# Reading a mixed surface: a small binder against a YbjN domain protein

A binder for this target faces a surface of two characters. One part is a sheet where greasy and aromatic side chains sit among arginines and glutamates. The other is a helical patch, largely hydrophobic but with its own arginine. Burying the greasy parts calls for greasy side chains, yet each nearby charge wants a partner or access to water. The problem is to decide, position by position, which need comes first.

The target is a YbjN domain-containing protein from an Actinomycetes bacterium, and the binder is a 90-residue minibinder. Structures and effects alike are computed, not measured: each effect comes from comparing how a prediction model rates the interfaces.

Target sequence: MSDIYDDSARARVERQIDEWLAVMCQHDETIVAIDRGEVDEYRWYLRMRGVEKEFTTIWITLGQRTLRYETYVMPAPEENAVQLYESLLRRNEKLVGAHFSIGIEDAIFLRGELPLSALNEPELDRVVGTLYQTVEQVFQGLLRIGFASRFAE

Starting binder sequence: GRVLQEVEKDGLQATFYVESKKKIVLRVKHPKLTKEELRKIFKKEKAKVKVEKENGKLKVTFEYPEPLSIAGIDLYINEFLIFIQIFLSN

Computed backbone of the complex, before any changes:
């Protein structure tokens, strides 16, 4: 898919993403809803149901040269921040097309970007799967590090 | 206001409702949840938190001094669910 250079090209890419996400939702029971952002945001909220993290929302944003994708993982740690951040940095070395980062409210996010030249239906499915599976793999362990006292009382 | 998210799983019933960009309301029911436990769960929140009993459910109101963005509202709803999940796992 080429870079967006006018409103017509953007509308075509937007419709394509709408169609691909709709198909994905039909075939994947973990996707329970797709919501749209404000006009001119070019954003999708993919609402997903998980096992280790009961609800995950993936934010997908269409830019001129990239598709950005991100998910909120957990709130800012209440304790053991050094241990938590070290774990996240070490996990970043094992990820392809995604990375953990600190975002709004110092919350932990998992984020990535895909150039539009590489965007297609299999790639969109792959990035959604990467975010979802990575969160399922790490959530409970990271939560027990950053919020340890809430589990011990 | 408008319902943003509903959860029904393992005895938990939770509905998140936005009355304004400054106010998020949680209506929740679970055998392990009391007003006192909800106050403890949300003690560190930056919002002004009020917990009431209403029609057999508990109502938690989160009021913020400044309007939240749509992304901010979504972030806080997920945070609230995470803290409830931690409490119920104990």
């Amino acid at each position: 898919m080429s870079d967006i250079y006018d409103d017509s090209a953007r509308a075509r890419v937007e419709r394509q993403i709408d169609e691909w996400l709709a198909v994905m939702c039909q075939h994947d029971e973990t996707i329970v809803a797709i919501d749209r952002g404000e006009v001119d945001e070019y954003r999708w909220y993919l609402r997903m149901r998980g096992v280790e993290k009961e609800f995950t929302t993936i934010w997908i944003t269409l830019g001129q040269r990239t598709l950005r994708y991100e998910t909120y993982v957990m709130p800012a740690p209440e304790e053991n921040a050094v241990q938590l951040y070290e774990s996240l940095l070490r996990r970043n070395e094992k990820l392809v097309g995604a990375h953990f980062s600190i975002g709004i409210e110092d919350a932990i996010f998992l984020r990535g970007e895909l150039p539009l030249s590489a965007l297609n239906e299999p790639e969109l499915d792959r990035v959604v799967g990467t975010l979802y599976q990575t969160v399922e793999q790490v959530f409970q362990g990271l939560l027990r590090i950053g919020f340890a006292s809430r589990f011990a009382e | 206001g408008r319902v943003l998210q509903e959860v029904e799983k393992d005895g938990l019933q939770a509905t998140f409702y936005v009355e304004s960009k400054k106010k998020i309301v949680l209506r929740v029911k679970h055998p392990k949840l009391t007003k006192e436990e909800l106050r403890k769960i949300f003690k560190k929140e930056k919002a002004k938190v009020k917990v009431e009993k209403e029609n057999g459910k508990l109502k938690v109101t989160f009021e913020y001094p400044e309007p939240l963005s749509i992304a901010g509202i979504d972030l806080y709803i997920n945070e609230f669910l995470i803290f409830i999940q931690i409490f119920l796992s104990n």

The binder's second helix, roughly residues 70 to 89, supplies most of the contacts. Its Ile82, Phe83 and Ile86 meet the target's Pro75, Leu143, Phe147 and Arg150, while Leu75 meets Tyr72 and Ile104. Each design below changes the baseline, the best version so far. A change that raises computed binding joins the baseline; any other is dropped.

## 1. S89I

What happens if a small polar residue near the end of helix 2 becomes greasy? Binder Ser89 sits at the edge of the interface, only just within reach of the target's Phe151.

Computed binding goes down sharply. The model no longer settles on a reliable placement for the binder, so there are no new contacts to interpret, and the cause stays open.

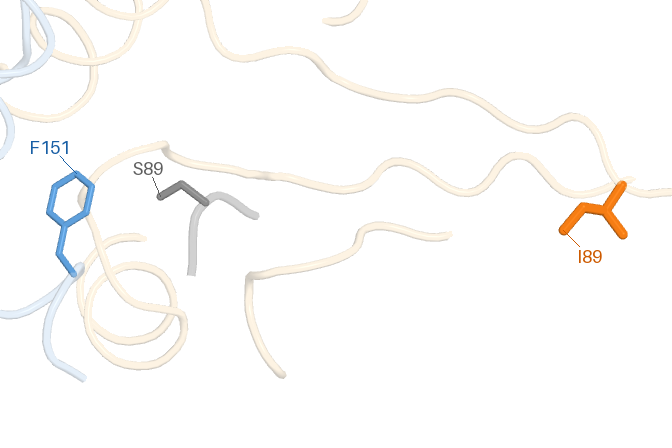
S89I laid onto the earlier pose, with the old side chain gray, the new one orange and target Phe151 blue. The close-ups each come from a single predicted structure, whose polar contacts are dashed; the text counts only contacts that most of the models share.

## 2. E79I

Would a hydrophobic side chain serve better beside a proline? Binder Glu79, on helix 2, lies against the target's Pro75.

The change is predicted to be strongly deleterious. Ile79 still covers Pro75 and even reaches Tyr72, so the contacts do not explain the loss. One inference is that this position favors a side chain that is comfortable in water.

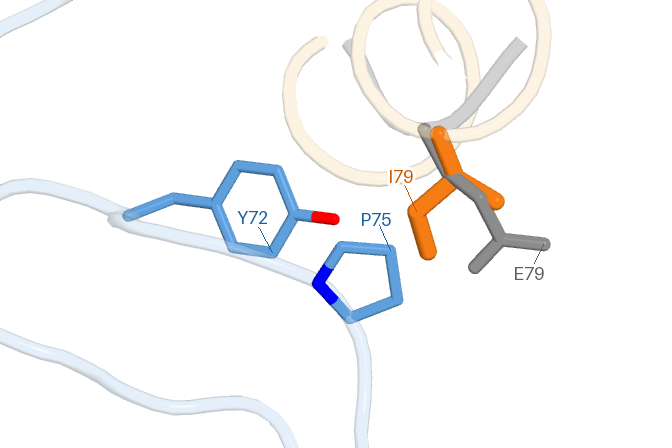
E79I beside target residues Tyr72 and Pro75.

## 3. K46Y + Q85N

Can two polar contacts be traded away together? Lys46, in a binder loop, forms a salt bridge with the target's Glu105. Gln85, on helix 2, uses its side chain to hydrogen-bond the backbone of Glu52.

The pair is predicted to be neutral. Tyr46 only grazes Glu105, and the shorter Asn85 comes near Glu54 without a firm contact. Neither original contact seems indispensable in the model, though the pair cannot show what each change does alone.

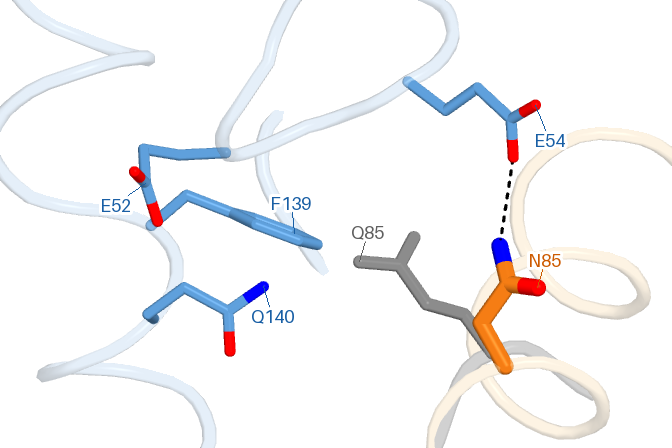
Q85N near target residues Glu52, Glu54, Phe139 and Gln140.

## 4. K9N + Q85H

What if the polar groups are swapped for different ones? Lys9, on the binder's first strand, sits near the target's Glu54 without a firm contact, and Gln85 again holds the Glu52 backbone.

Computed binding stays about level. Asn9 now hydrogen-bonds to Glu54 and rests against it, while His85 hydrogen-bonds to Gln140 instead of Glu52. The likely reading is that one set of polar contacts replaces another at no net gain.

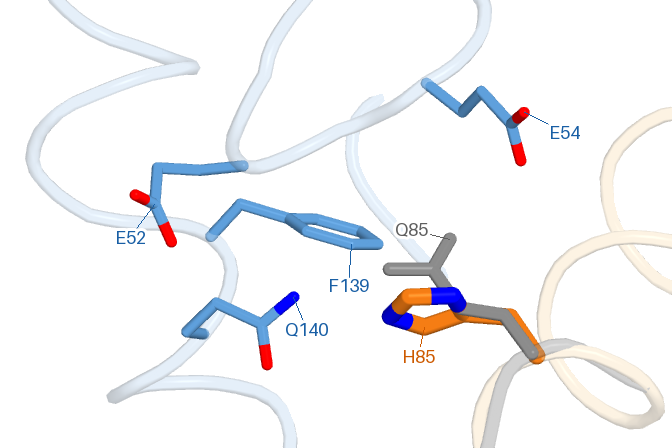
Q85H near target residues Glu52, Glu54, Phe139 and Gln140.

## 5. N78S + I86L

How much does exact shape matter along helix 2? Asn78 lies against the target's Tyr72, and Ile86 fills a space between Leu143, Arg150 and Phe151.

The design is predicted to be neutral. Ser78 keeps Tyr72; Leu86 gives up Leu143 but gains Phe147. Elsewhere, Lys9 forms a salt bridge with Glu54, while the backbone hydrogen bond from Ile41 to Arg150 disappears. Leucine and isoleucine are equally greasy and similar in size, which may be why the swap costs so little.

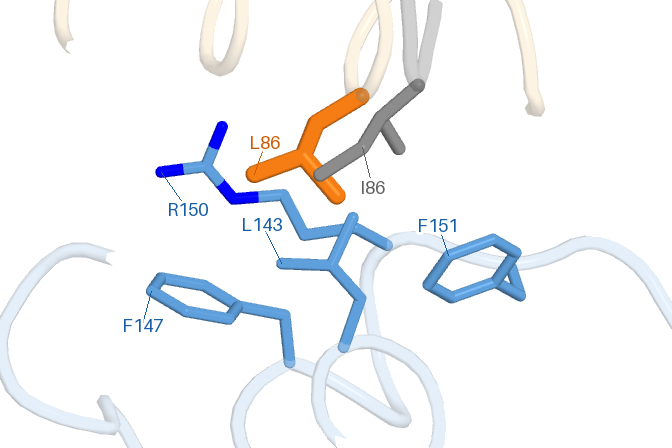
I86L among target residues Leu143, Phe147, Arg150 and Phe151.

## 6. N78Q + E79K

What if Asn78 grows longer and Glu79 reverses its charge? In the baseline these neighbors cover the target's Tyr72 and Pro75 respectively.

The pair is predicted to be beneficial, and both changes enter the baseline. Gln78 and Lys79 still cover the same two residues. Lys9 gains a salt bridge with Glu54, while Asp74 loses one with Arg47. These contacts do not clearly explain the gain, nor do they show which change earns it.

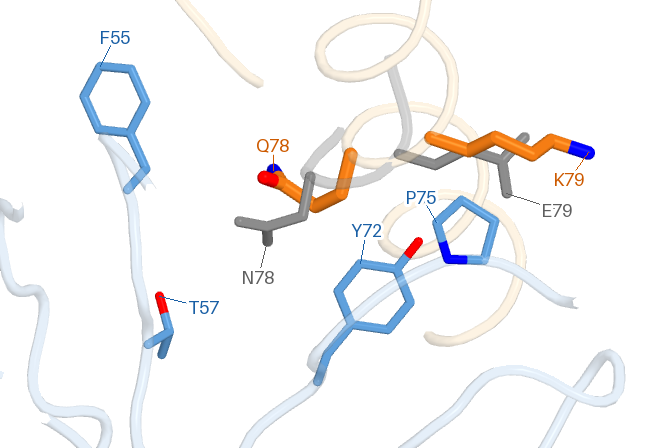
N78Q + E79K near target residues Phe55, Thr57, Tyr72 and Pro75.

## 7. Y76F

Does the hydroxyl of Tyr76 matter? This helix 2 residue hydrogen-bonds to the target's Glu105 and rests against it.

Computed binding goes down. Phe76 has no lasting contact with the target, and the whole pose shifts, losing the Lys9 salt bridge to Glu54 along the way. The likely reason is that phenylalanine has no hydroxyl to offer the acidic Glu105.

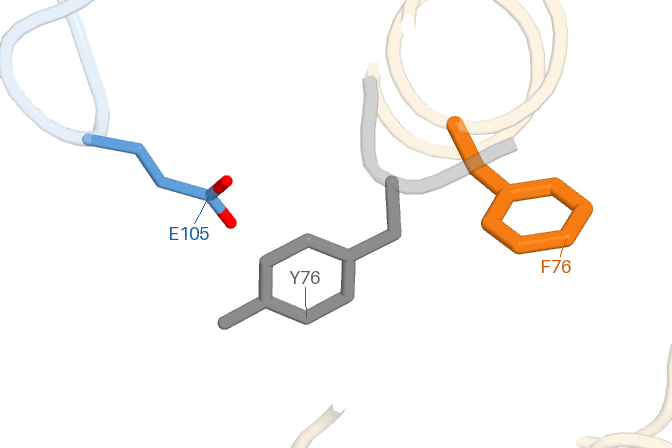
Y76F beside target residue Glu105.

## 8. N90W

Can a large aromatic ring replace the binder's last residue? Asn90 hydrogen-bonds through its side chain to the backbone of Arg150 and Ala152, and touches Phe151 and Ala152.

The change is predicted to be neutral. Trp90 abandons those contacts, keeping only a hydrogen bond from its own backbone to Gln140. Meanwhile, Gln5 reaches Phe55, and Ile70 reaches Gly37 and Glu38. These gains may offset the loss.

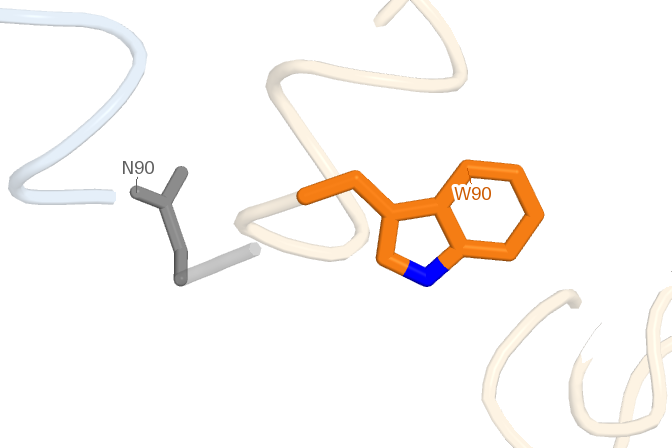
N90W with the old binder laid onto the new pose; no target residue is close enough to be drawn.

## 9. S69F + L75I

Can the start of helix 2 take more grease? Ser69, in the loop just before it, has no lasting target contact, while Leu75 lies against Tyr72, Ile104 and Phe109.

Computed binding hardly moves. Phe69 now covers Ile104, and Ile75 keeps all its partners and adds Glu105. The added contact brings no predicted benefit, and the two similar side chains at position 75 appear interchangeable here.

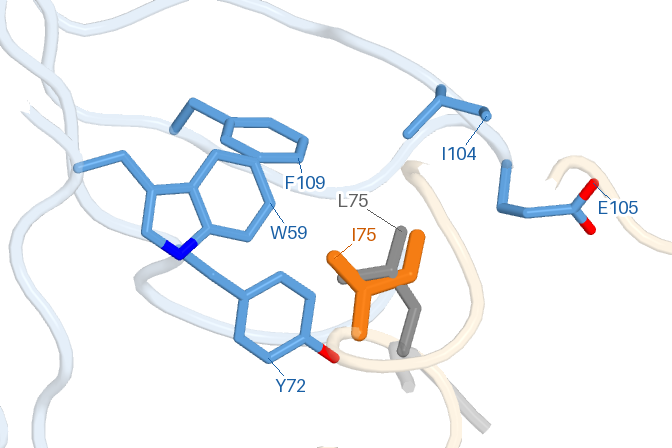
L75I near target residues Trp59, Tyr72, Ile104, Glu105 and Phe109.

## 10. I82L + F83Y

How tolerant is the greasy center of helix 2? Ile82 meets the target's Pro75, Phe139 and Leu143; Phe83 meets Pro75, Phe147 and Arg150.

Computed binding goes down steeply. Leu82 loses Leu143, Tyr83 loses Arg150, and the Ile41 backbone hydrogen bond to Arg150 goes too. The new hydroxyl may sit poorly in greasy surroundings, but the two changes cannot be separated.

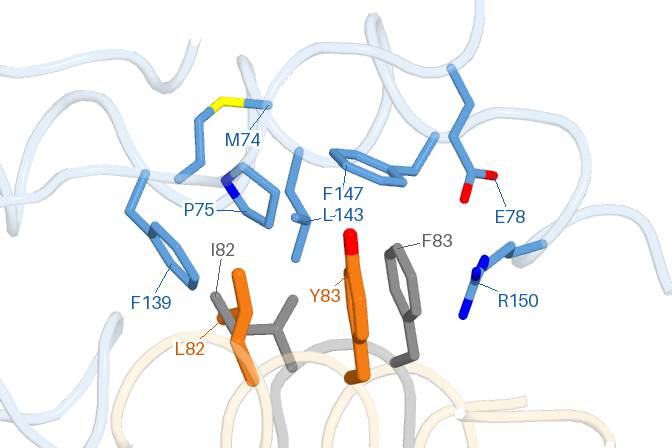
I82L + F83Y near target residues Met74, Pro75, Glu78, Phe139, Leu143, Phe147 and Arg150.

## 11. Y76V + F83W

What if Tyr76 shrinks while Phe83 becomes a larger aromatic? Tyr76 holds Glu105, and Phe83 lies against Pro75, Phe147 and Arg150.

The pair is predicted to be deleterious. Val76 finds no lasting partner, Trp83 keeps only Pro75, and the pose shifts. Valine, like phenylalanine, cannot hydrogen-bond to Glu105 with its side chain, which probably contributes; the share due to Trp83 is unknown.

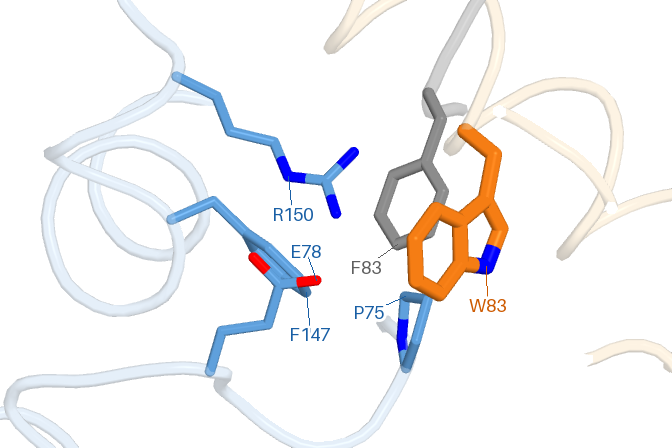
F83W near target residues Pro75, Glu78, Phe147 and Arg150.

## 12. I41R

Could a positive charge on the binder's first helix find an acidic partner? Ile41 contributes a hydrogen bond from its backbone to the target's Arg150.

Computed binding goes down. Arg41 does form a salt bridge with Glu153, but the backbone bond to Arg150 is gone. A surface salt bridge often gains little because both charges must give up water, so this one may not repay the loss.

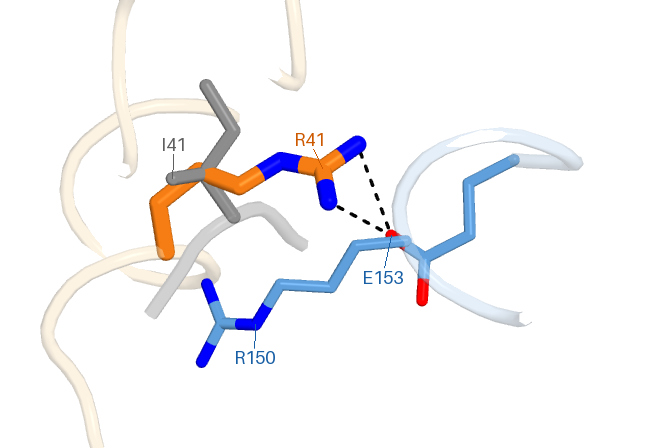
I41R near target residues Arg150 and Glu153.

## 13. N90F

Does a smaller aromatic than tryptophan suit the last position? Asn90 is again the residue replaced, with its side-chain hydrogen bonds to the backbone of Arg150 and Ala152.

The change is predicted to be neutral. Phe90 comes only loosely near Glu54 and Gln140, and the pose shifts. As with tryptophan, Gln5 gains Phe55; Asp74 also regains its salt bridge with Arg47. Such gains may balance what Asn90 gave.

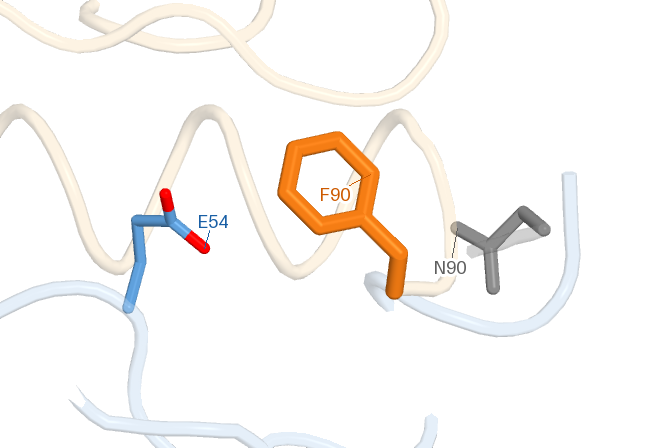
N90F with the old binder laid onto the new pose, near target residue Glu54.

## 14. L81M

Can a longer, more flexible side chain do more at position 81? In the current baseline, Leu81 on helix 2 has no lasting contact with the target.

The change is predicted to be beneficial, and it joins the baseline. Met81 lies against Glu54 and Phe55, probably because its longer chain reaches farther. Gln5 also meets Phe55, and Glu6 adds a backbone hydrogen bond to Arg49, although Gln85 loses its hydrogen bond to Glu54.

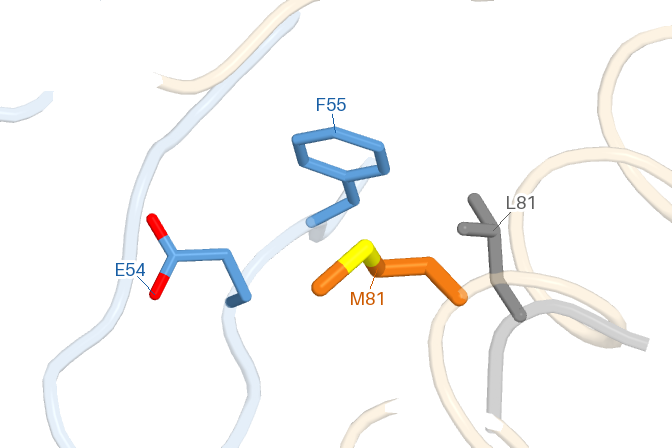
L81M beside target residues Glu54 and Phe55.

## 15. A71L + D74H

Can the first turns of helix 2 be bulkier and less acidic? Ala71 touches Tyr45 and Trp59 and hydrogen-bonds to Tyr45 through its backbone. Asp74 pairs with Arg47 and hydrogen-bonds to Thr57 and Trp59.

The design is predicted to be neutral. Leu71 keeps every contact of Ala71. His74 loses the salt bridge but still touches Arg47 and hydrogen-bonds to Thr57. That retained contact may soften the loss of charge pairing.

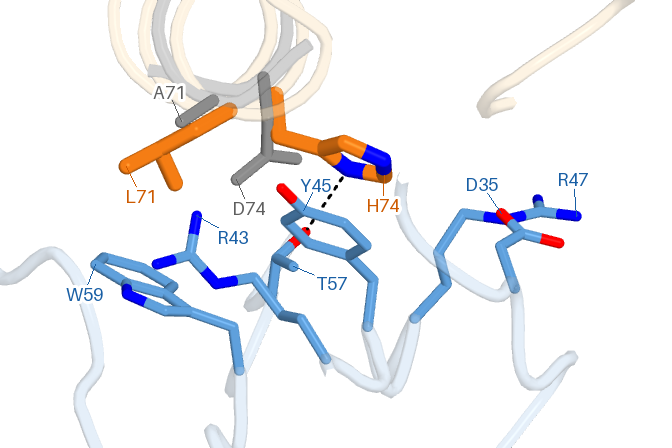
A71L + D74H near target residues Asp35, Arg43, Tyr45, Arg47, Thr57 and Trp59.

## 16. I41D + I77F

What does an acid at position 41 do, alongside a larger ring at 77? Ile41 holds Arg150 through its backbone, and Ile77, on helix 2, lies against Phe55.

Computed binding goes down. Both direct contacts survive, but Glu6 loses its backbone bond to Arg49, and Phe16 loses Phe55. The bulkier Phe77 may crowd its surroundings, though the pair does not isolate a cause.

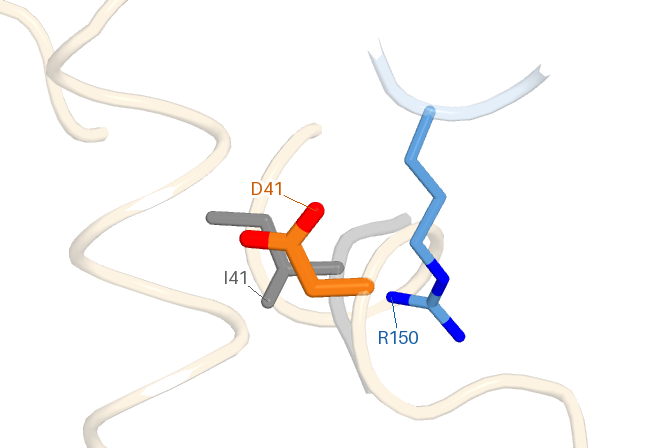
I41D near target residue Arg150.

## 17. F16L

Does Phe16 need its ring? It sits on the binder's second strand, against the target's Phe55.

The change is predicted to be deleterious. Leu16 no longer has a lasting target contact, and the salt bridge between Lys44 and Glu78 also disappears. The likely reason is that leucine is smaller and lacks the flat aromatic face that suits another phenylalanine.

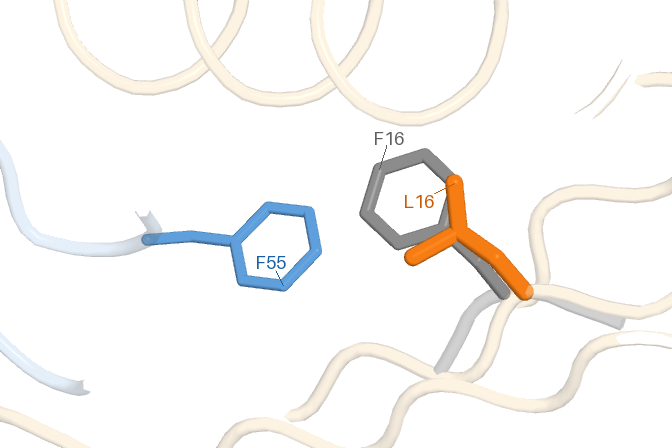
F16L beside target residue Phe55.

## 18. I86V

Can Ile86 be trimmed slightly? It touches the target's Leu143, Phe147, Arg150 and Phe151.

The change is predicted to be neutral. Val86 loses only Phe147 and keeps the other three. It is smaller but still greasy, which probably preserves most of the fit.

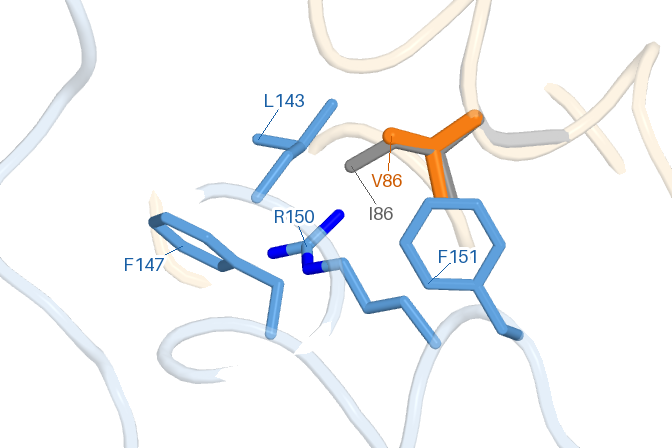
I86V among target residues Leu143, Phe147, Arg150 and Phe151.

## What this target wants from a binder

The best design overall carries N78Q + E79K and L81M, and its computed binding is far above that of the start.

Final binder sequence: GRVLQEVEKDGLQATFYVESKKKIVLRVKHPKLTKEELRKIFKKEKAKVKVEKENGKLKVTFEYPEPLSIAGIDLYIQKFMIFIQIFLSN

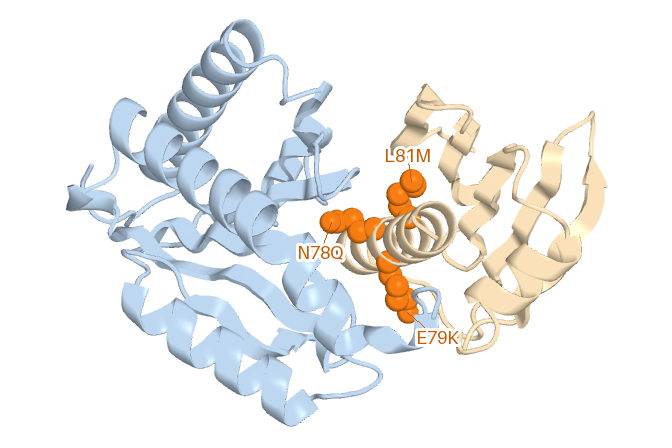
The final complex, with the target pale blue, the binder pale orange and the side chains changed from the start as orange spheres.

The predictions favor a greasy core on helix 2. Ile82 and Phe83 cover Pro75 and the helical patch; altering both is costly, so keeping them is the cautious choice. Position 86 needs a greasy side chain but accepts isoleucine or valine, and leucine in a pair. On the sheet side, Phe16 and Met81 suit Phe55.

Polar needs are more selective. Tyr76 should keep its hydroxyl for Glu105. Position 79 favors lysine, at least alongside Gln78, and not isoleucine. Asp74 pairs well with Arg47, yet histidine is tolerated in combination. Positions 85 and 90 look forgiving, though 85 was only tested in pairs.

What to avoid is grease at the edge, as with isoleucine at 79 or 89, and arginine at 41, even though it finds a salt bridge. Aspartate at 41 is also doubtful, but it was tested only with I77F. A new contact, in short, is not by itself a predicted gain.